Client: What is the target?

Consultant: A GGDEF domain-containing protein from Paraburkholderia sediminicola, possibly just one domain of it. The site is a largely hydrophobic stretch of strands, bordered by helices and loops.

Client: The target sequence is: MARAARDGSYVIVGIIDLDDFKRVNDSYGHVAGDHFLSECAKRLAGIVRDTDMLARVGGDEFALVAPGPVAAKQAHSLAEELQQRASEVTRGLYALAGKTVDYAGVSAGVIAVRLVSVDQALELADAAMYREKRQRKQSNGAE

The starting design, a 90-residue minibinder, is: QSLLEEAEKDIQPALKKALNSTDKDERKKYFRKALSAVIKFLMYGDEKGLSVDEYKRVVGVFKRLFSESLALSGINDSFADKNGDYFFFV

Here is the predicted structure of the unmutated complex.
């Protein structure tokens, strides 16, 4: 508590799942899948600052780590904004294997944290990502 | 100096294990351990009195270390920019 109060800053942590990546590979081949991954990463890089880190942590998963502001309201607003922008910028048209593919965008969980363990931070970001993934699934065809 | 060396000491072994693993779950586990070290550094960096400019330099060093580790391991997976112009922290 006292150490965090002196620091005051939040950390932004995001986990991003590249929905349908297997389907892209299966439908268009691995060369197209490589291009799709690279293009998604470039679009995601467009929403982060030079102080932020974006990394691939699995075949179809990215992680985001960024310094946040001191004020809780601004930190939570920034995390929500980054989560929304991650989905928005990756949505749309991709040129894959000479065809145009319309992608619905990534599922992202981005949170602002302070005074938690690193494991707790990752768990919270995972939970937020899975909530968005479930919500998209329910919207698209839970009927 | 010592902050960079301390972070590098935590990050480098985890990243190397991830890059040398053939199992998807094991790779993800070790990449997340490397990320944990970065998050830990970010959480405690302000405690050690880093200015915004010092912080940006340290982030730049981490990005370069991860890029060099990827290149040395031959990871030019479908994900990475073929030219190396764009750094991904994996």
């Amino acid at each position: 508590m006292a150490r965090a109060a002196r620091d005051g800053s939040y950390v932004i942590v995001g986990i991003i799942d590249l929905d349908d990546f297997k389907r892209v590979n299966d439908s268009y081949g691995h060369v197209a899948g490589d291009h799709f991954l690279s293009e998604c990463a470039k679009r995601l890089a467009g929403i982060v600052r030079d102080t932020d880190m974006l990394a691939r942590v699995g075949g179809d998963e990215f992680a985001l780590v960024a310094p946040g502001p001191v004020a809780a309201k601004q930190a939570h607003s920034l995390a929500e904004e980054l989560q929304q922008r991650a989905s928005e910028v990756t949505r749309g048209l991709y040129a894959l294997a000479g065809k145009t593919v319309d992608y619905a965008g990534v599922s992202a969980g981005v949170i602002a944290v302070r005074l938690v363990s690193v494991d707790q931070a990752l768990e919270l970001a995972d939970a937020a990502m899975y909530r968005e993934k479930r919500q998209r699934k329910q919207s698209n065809g839970a009927e | 100096q010592s902050l960079l060396e301390e972070a590098e000491k935590d990050i480098q072994p985890a990243l190397k294990k991830a890059l040398n693993s053939t199992d998807k779950d094991e790779r993800k586990k070790y990449f997340r351990k490397a990320l944990s070290a970065v998050i830990k550094f970010l959480m405690y960096g302000d405690e050690k009195g880093l200015s915004v400019d010092e912080y940006k330099r340290v982030v730049g060093v981490f990005k370069r270390l991860f890029s060099e580790s990827l290149a040395l391991s031959g990871i030019n997976d479908s994900f990475a920019d073929k030219n190396g112009d764009y750094f991904f922290f994996v």

How should I read your answers?

Consultant: All structures and outcomes are computed by prediction, not measured. Each design is compared with the incumbent, the best so far. Substitutions are always in the binder.

Client: F31G/L35A alters helix 2, where F31 rests on target V57 and L35 on target A63 and V65. Does it weaken or strengthen the association?

Consultant: The prediction is that it weakens it. No reliable binding arrangement emerges, probably because so much hydrophobic surface is removed.

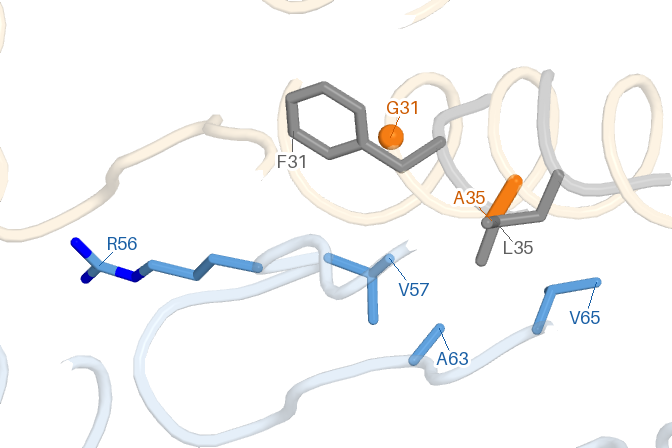
F31G/L35A near target V57, A63 and V65, with old side chains gray, new ones orange and target residues blue. In every panel, a dashed line is a polar contact in that particular model; the text goes by what most predictions agree on, which may be fewer bonds.

Client: D46, in helix 2, has no consistent target contact. Would D46A lose grip?

Consultant: No, its predicted grip stays about the same. A46 meets target S9, but the binder shifts and its L42 leaves target V11, perhaps an even trade.

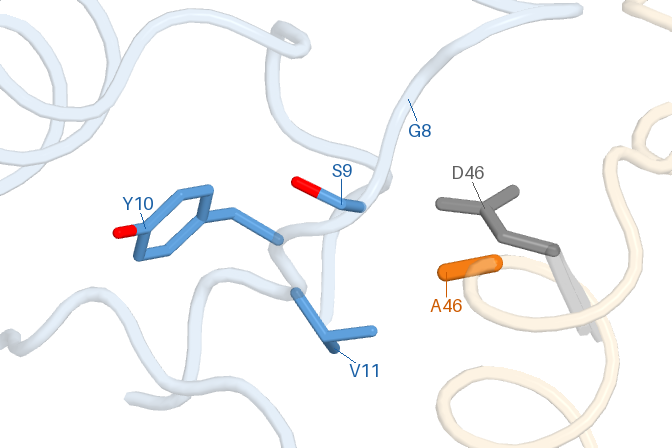
D46A near target S9 and V11, with the old binder overlaid on the new pose.

Client: L35A/F79W changes L35 again, along with loop residue F79, which touches target A41. Does it improve or spoil binding?

Consultant: It is predicted to spoil it badly, leaving no dependable pose. L35A is common to both designs that lose their pose, which makes it a suspect, though it is never tested alone.

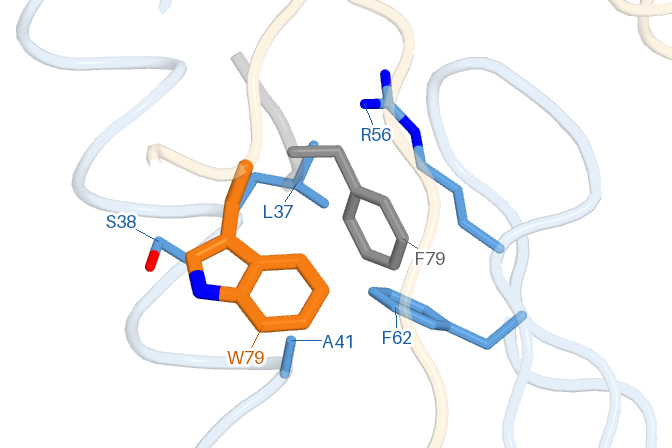
F79W near target L37, S38 and A41.

Client: In V38F/F89L, helix 2's V38 contacts target M53, while loop residue F89 lies against target M53, L54 and A55, with a backbone hydrogen bond to L54. Weaker or stronger?

Consultant: Neither, as modelled. The binder shifts, F38 adds target V65, and L89 swaps the old contacts for target R56. Gains and losses may cancel.

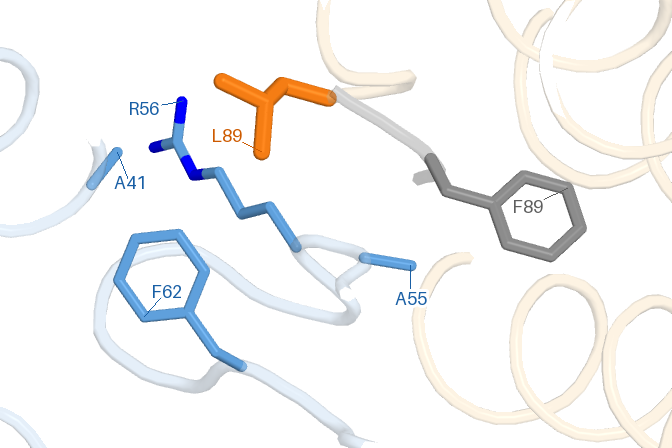
F89L near target A55 and R56, with the old binder overlaid on the new pose.

Client: V59, in helix 3, sits against target M53. Would V59I loosen the grip?

Consultant: No, the predicted grip tightens, and this becomes the incumbent. I59 only grazes target D50, T51 and D52, while binder K56 gains contact with D50. The benefit may be indirect, as the isoleucine's own contacts hardly explain it.

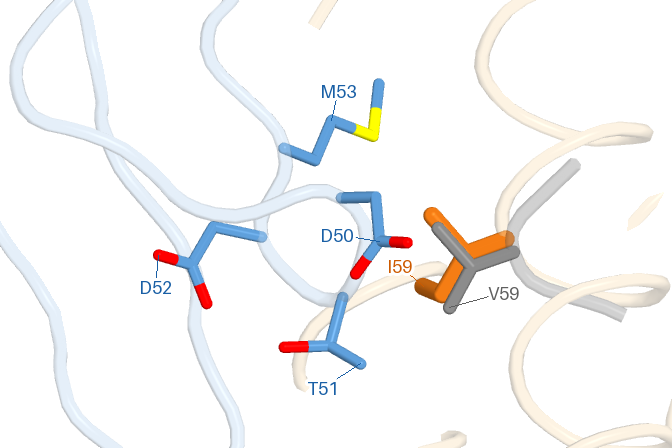
V59I near target D50, T51, D52 and M53.

Client: Does K40I/F87Y help or harm binding? K40 in helix 2 skims target V118, and loop residue F87 skims target L54.

Consultant: It is expected to harm it. I40 settles against target V118, and Y87 against target A41, K42 and A45, so the added contacts leave the decline unexplained.

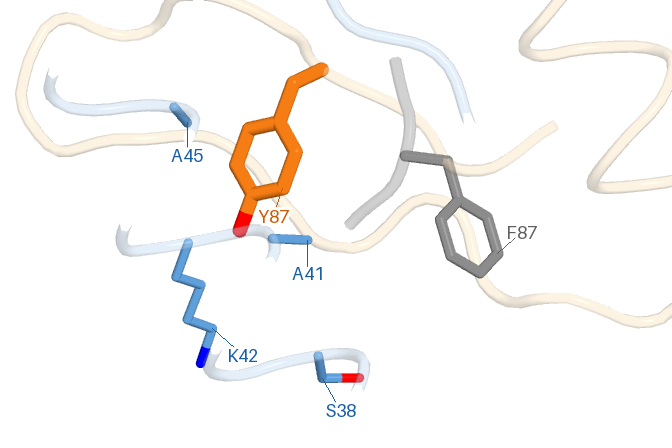
F87Y near target A41, K42 and A45, with the old binder overlaid on the new pose.

Client: Loop residue Y86 has no lasting target contact. Does Y86K weaken or strengthen the association?

Consultant: It does neither in the prediction. K86 also finds no partner, which may explain the tolerance, although binder Y55 loses a hydrogen bond to the backbone of target T51.

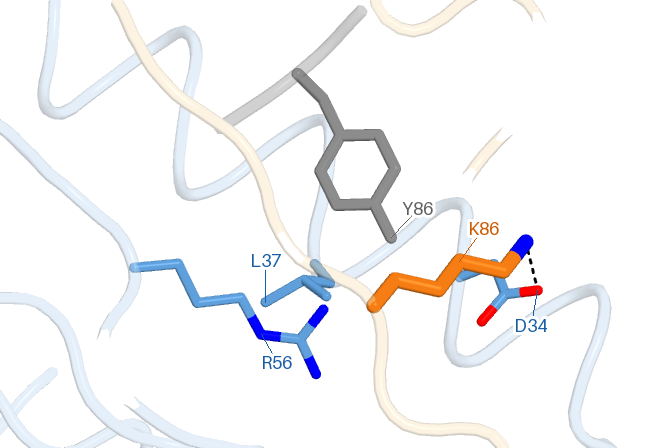
Y86K near target D34, L37 and R56, with the old binder overlaid on the new pose.

Client: Would I39V/K40E/K56R lose grip? I39 in helix 2 nestles among target V13, V65, V118 and L122. K40 skims target V118, and K56 in helix 3 touches target T51 and forms a salt bridge with target D50.

Consultant: Yes, its predicted grip loosens. R56 keeps the bridge but loses T51, E40 still only skims, and V39 no longer reaches V13 or L122. Valine may underfill that pocket, though the other substitutions could contribute.

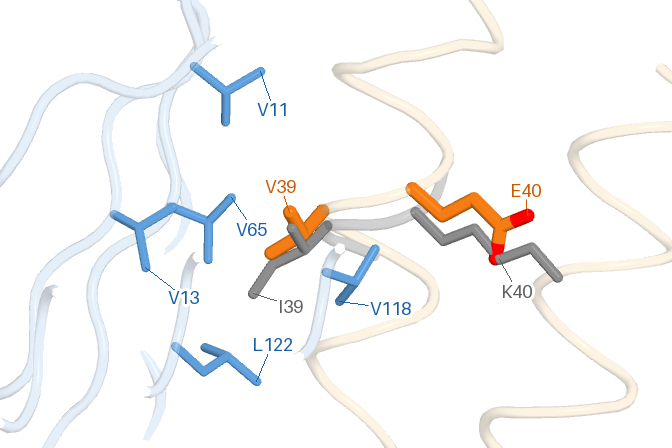
I39V/K40E near target V13, V65, V118 and L122.

Client: In L42Y/D46A/K56D, helix 2's L42 touches target V11, V65 and A66, and its backbone hydrogen-bonds to target R3. D46 brushes target R3 and A4, and K56 bridges to target D50. Does binding improve or suffer?

Consultant: Predicted binding improves, and all three enter the incumbent. Y42 lies against target V65, A66 and P67 and hydrogen-bonds to the backbone of target T51. A46 meets target S9, while D56 gives up the salt bridge. Tyrosine's mix of ring and hydroxyl is a plausible cause, but is not isolated.

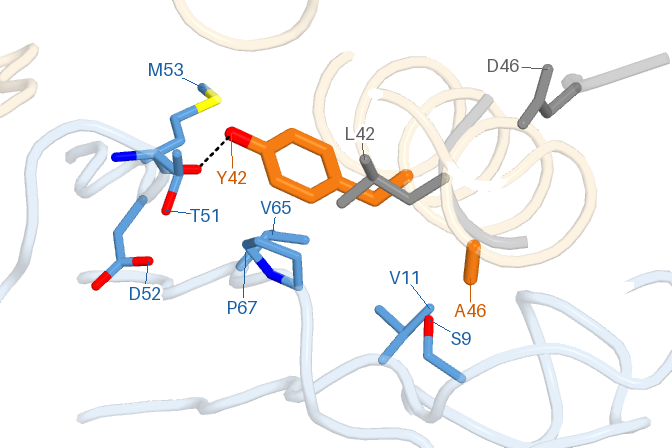
L42Y/D46A near target S9, T51, V65 and P67.

Client: With S2I/S36K, S2 in helix 1 has no regular target contact, and S36 in helix 2 lightly touches target V118 and L122. Is the association weaker or stronger?

Consultant: Neither, by prediction. I2 makes no steady contact. K36 leans on V118 and L122 and forms a salt bridge with target D119, but binder D56 comes near the like-charged target D50, possibly offsetting that.

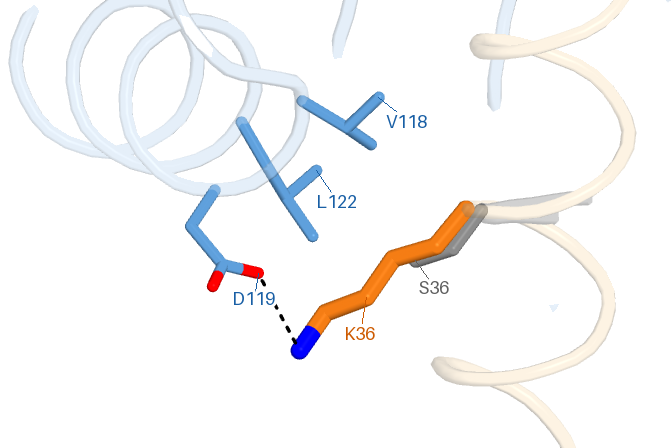
S36K near target V118, D119 and L122.

Client: Would E8V/L35Y lose grip? E8 in helix 1 has no stable target contact, and L35 now touches target V57 and A63.

Consultant: No, its modelled grip tightens, and both are carried forward. V8 finds no partner. Y35 spreads across target M53, A55, V57, A63, L64 and V65, hydrogen-bonding to the backbone of M53 and V65. It is the likelier contributor, since tyrosine can cover hydrophobic strands while satisfying their polar backbone.

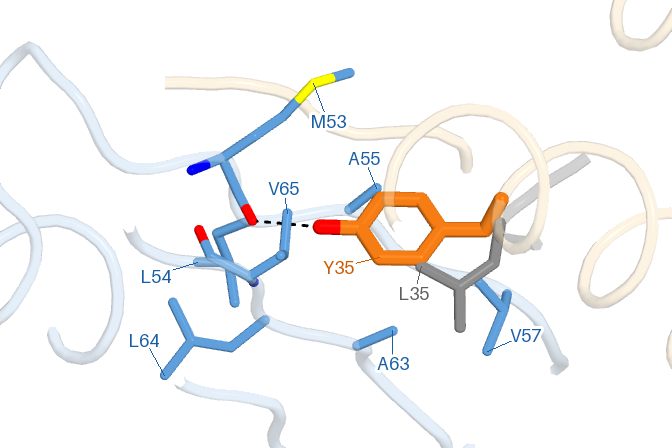
L35Y near target M53, A55, V57, A63 and V65.

Client: S21T/F88Y changes two loop residues. S21 has no consistent target contact, and F88 just brushes target L54, A55 and R56. Does it improve or spoil binding?

Consultant: It is predicted to improve it, and becomes the incumbent. T21 gains no contact, while Y88 lies against target R56 and pairs with it backbone to backbone. Binder Y42 and K63 gain target M53, and binder F87 gains target A55. The tail may sit better along the strand, though neither substitution is tested separately.

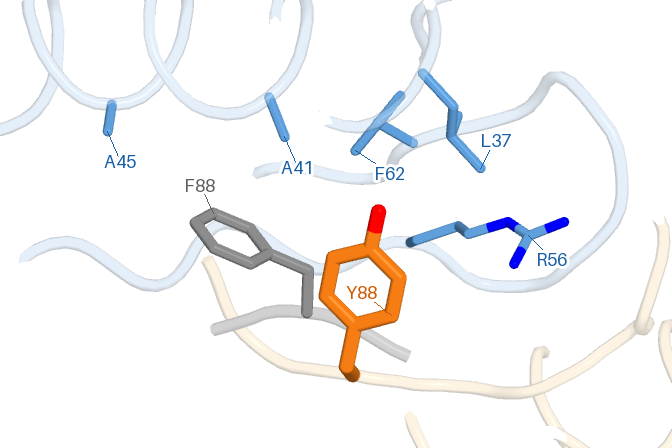
F88Y near target L37, A41 and R56.

Client: Does S36K alone weaken or strengthen the association? S36 still grazes target V118 and L122.

Consultant: It weakens the predicted association. The salt bridge to target D119 forms again, but binder M43, K63 and F87 lose target S117, M53 and A55, respectively. In both designs with this lysine, changes elsewhere seem to offset the bridge.

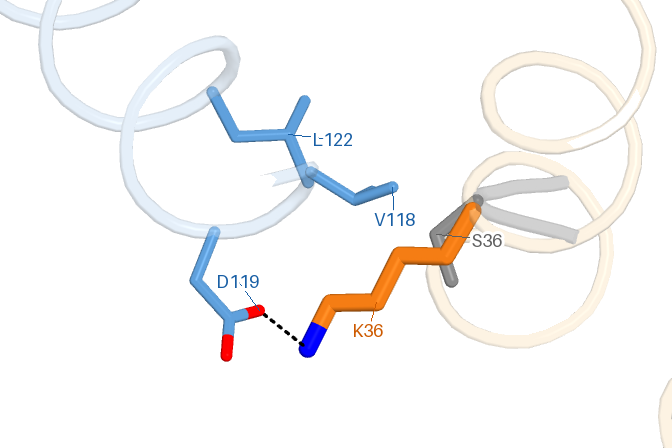
S36K near target V118, D119 and L122.

Client: Y55, in helix 3, rests against target T51 and P67. Would Y55R lose grip?

Consultant: Yes, its predicted grip loosens greatly. R55 merely skims target G68 and P69, the binder shifts, and its Y35 loses hydrogen bonds to target M53 and V65 while gaining one to L64. Tyrosine's fit here probably helps position the whole interface.

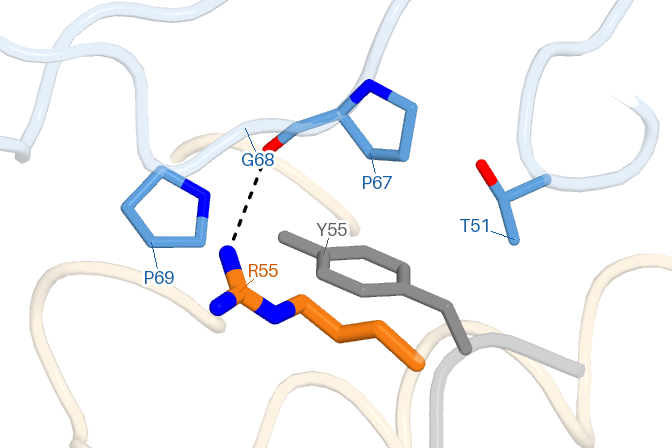
Y55R near target T51, P67, G68 and P69.

Client: In F31E/G60L/V61E, F31 covers target V57, while binder G60 and V61 in helix 3 have no steady target contact. Better binding or worse?

Consultant: Far worse, as predicted. E31 trades that packing for a hydrogen bond to the backbone of target G58, and the pose moves. Losing the ring may be costly, though binder L60 and E61, still without target partners, could disturb the binder's own fold.

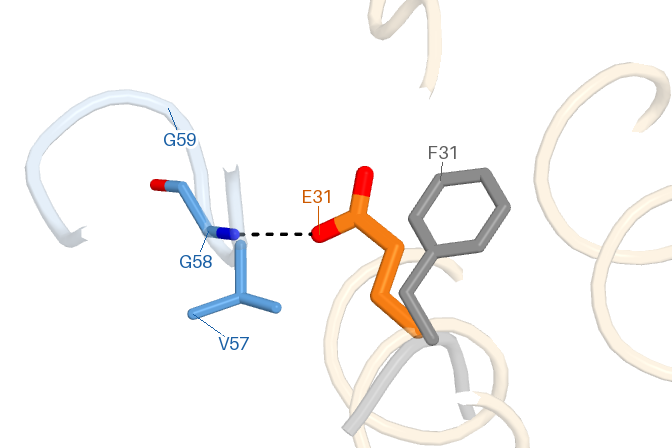
F31E near target V57, G58 and G59.

Client: Y55W puts another aromatic at the position touching target T51 and P67. Does it weaken or strengthen the association?

Consultant: It weakens it greatly in the prediction. W55 keeps both partners, yet the binder shifts, its Y42 leaving target M53 and its V52 leaving T51. Taken with arginine, this suggests that tyrosine's particular size and shape matter.

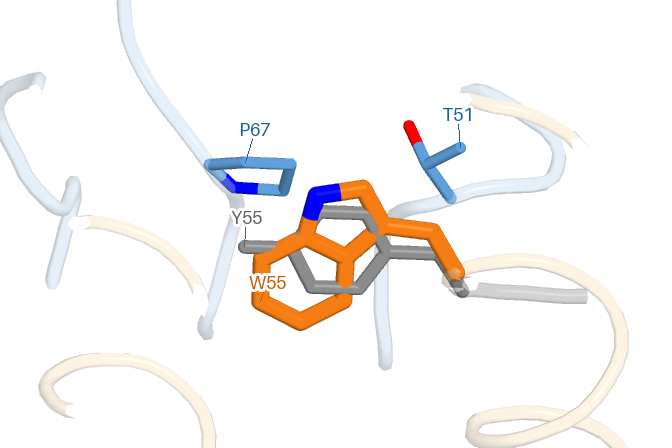
Y55W near target T51 and P67.

Client: Would F31L/I39F/D85S lose grip? F31 covers target V57, I39 sits among target V13, V65, V118 and L122, and loop residue D85 hydrogen-bonds to the backbone of target G59.

Consultant: Yes, a large loss is predicted. L31 hardly reaches V57, and S85 loses the hydrogen bond. F39 adds target A63, but the pose changes and binder R32 loses its salt bridge to target D126. Phenylalanine may overfill the pocket, though any of the three could be responsible.

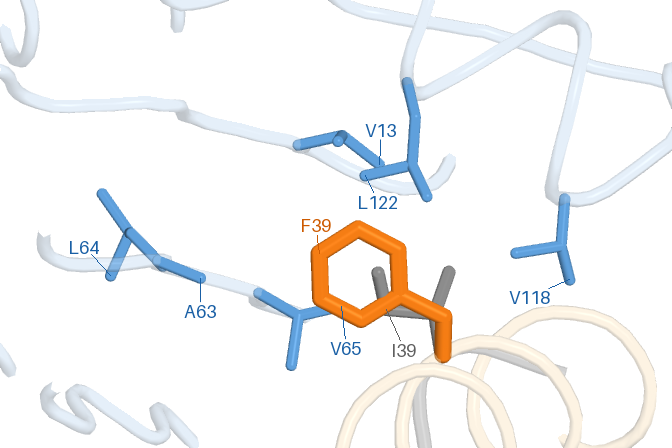
I39F near target V13, A63, V65, V118 and L122.

Client: In Y35I/Y55R, Y35 spans the target's strands, hydrogen-bonding to the backbone at M53, A63 and V65, and Y55 touches target T51 and P67. Does this improve or spoil binding?

Consultant: It is expected to spoil it severely. I35 retains only target V57 and A63 and has no hydroxyl to offer, R55 has no steady contact, and the binder shifts. Y55R alone is already very damaging, so the cost of Y35I is unclear.

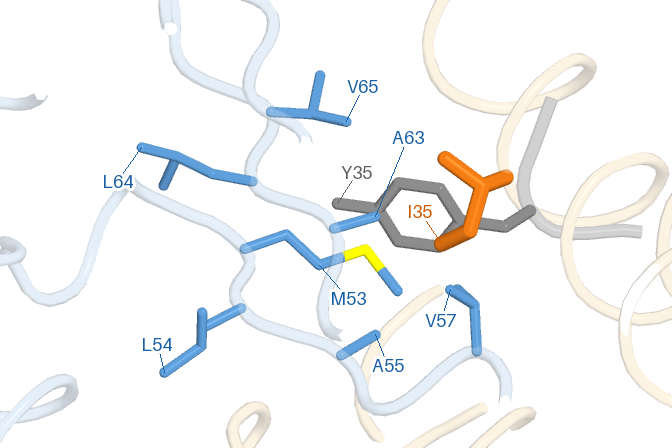
Y35I near target M53, V57, A63 and V65.

Client: K28, in helix 2, touches target G58 and forms a salt bridge with target E61. Does K28M weaken or strengthen the association?

Consultant: The predicted association is much weaker. M28 lies against target R56, V57 and G58 but cannot pair with E61. The binder moves, and its R32 loses the bridge to target D126. The positive charge likely anchors this end of the helix.

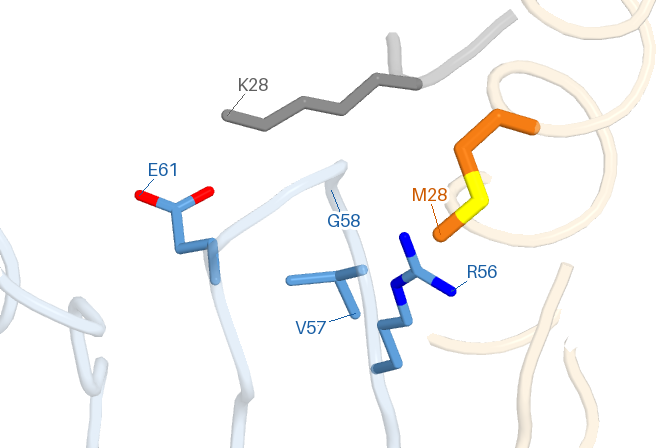
K28M near target R56, V57, G58 and E61.

Client: Which design is best overall?

Consultant: The one carrying E8V/S21T/L35Y/L42Y/D46A/K56D/V59I/F88Y. Its predicted binding is far better than the starting design's, and its interface is modelled with confidence.

Its sequence is: QSLLEEAVKDIQPALKKALNTTDKDERKKYFRKAYSAVIKFYMYGAEKGLSVDEYDRVIGVFKRLFSESLALSGINDSFADKNGDYFYFV

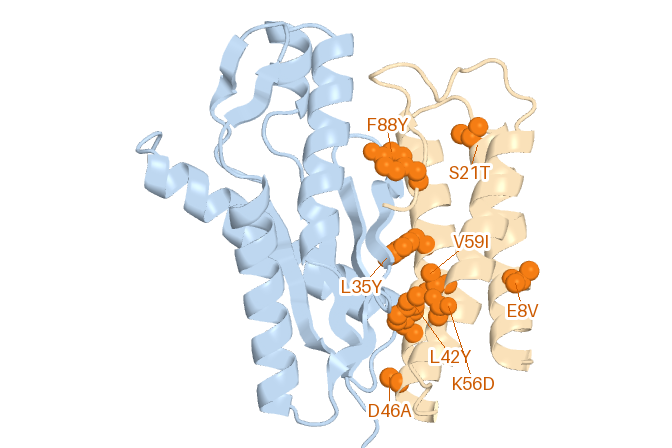
The final complex, with the target pale blue, the binder pale orange and side chains that differ from the start as orange spheres.

Client: What does this target want from a binder?

Consultant: The predictions favor a helix that lays hydrophobic side chains across the target's strands. That means phenylalanine at binder position 31 over target V57, isoleucine at 39 in the pocket by target V118 and L122, and tyrosines at 35 and 42, which combine packing with hydrogen bonds to the target backbone. Support for these comes from combined substitutions, so their individual shares are uncertain.

Single substitutions speak more clearly. They favor lysine at 28 facing target E61, tyrosine at 55 against target T51 and P67, and isoleucine at 59, which ends up touching target T51 and M53. In the best model, binder R32 also bridges to target E61 and D126, and the tail's Y88 and V90 pair with the backbone of target R56 and L54.

The predictions argue against shrinking the side chains at 31 and 35, resizing 39, removing the charge at 28, or putting arginine or tryptophan at 55. They also discourage chasing an extra contact, such as a salt bridge from position 36, when it unsettles the rest of the interface.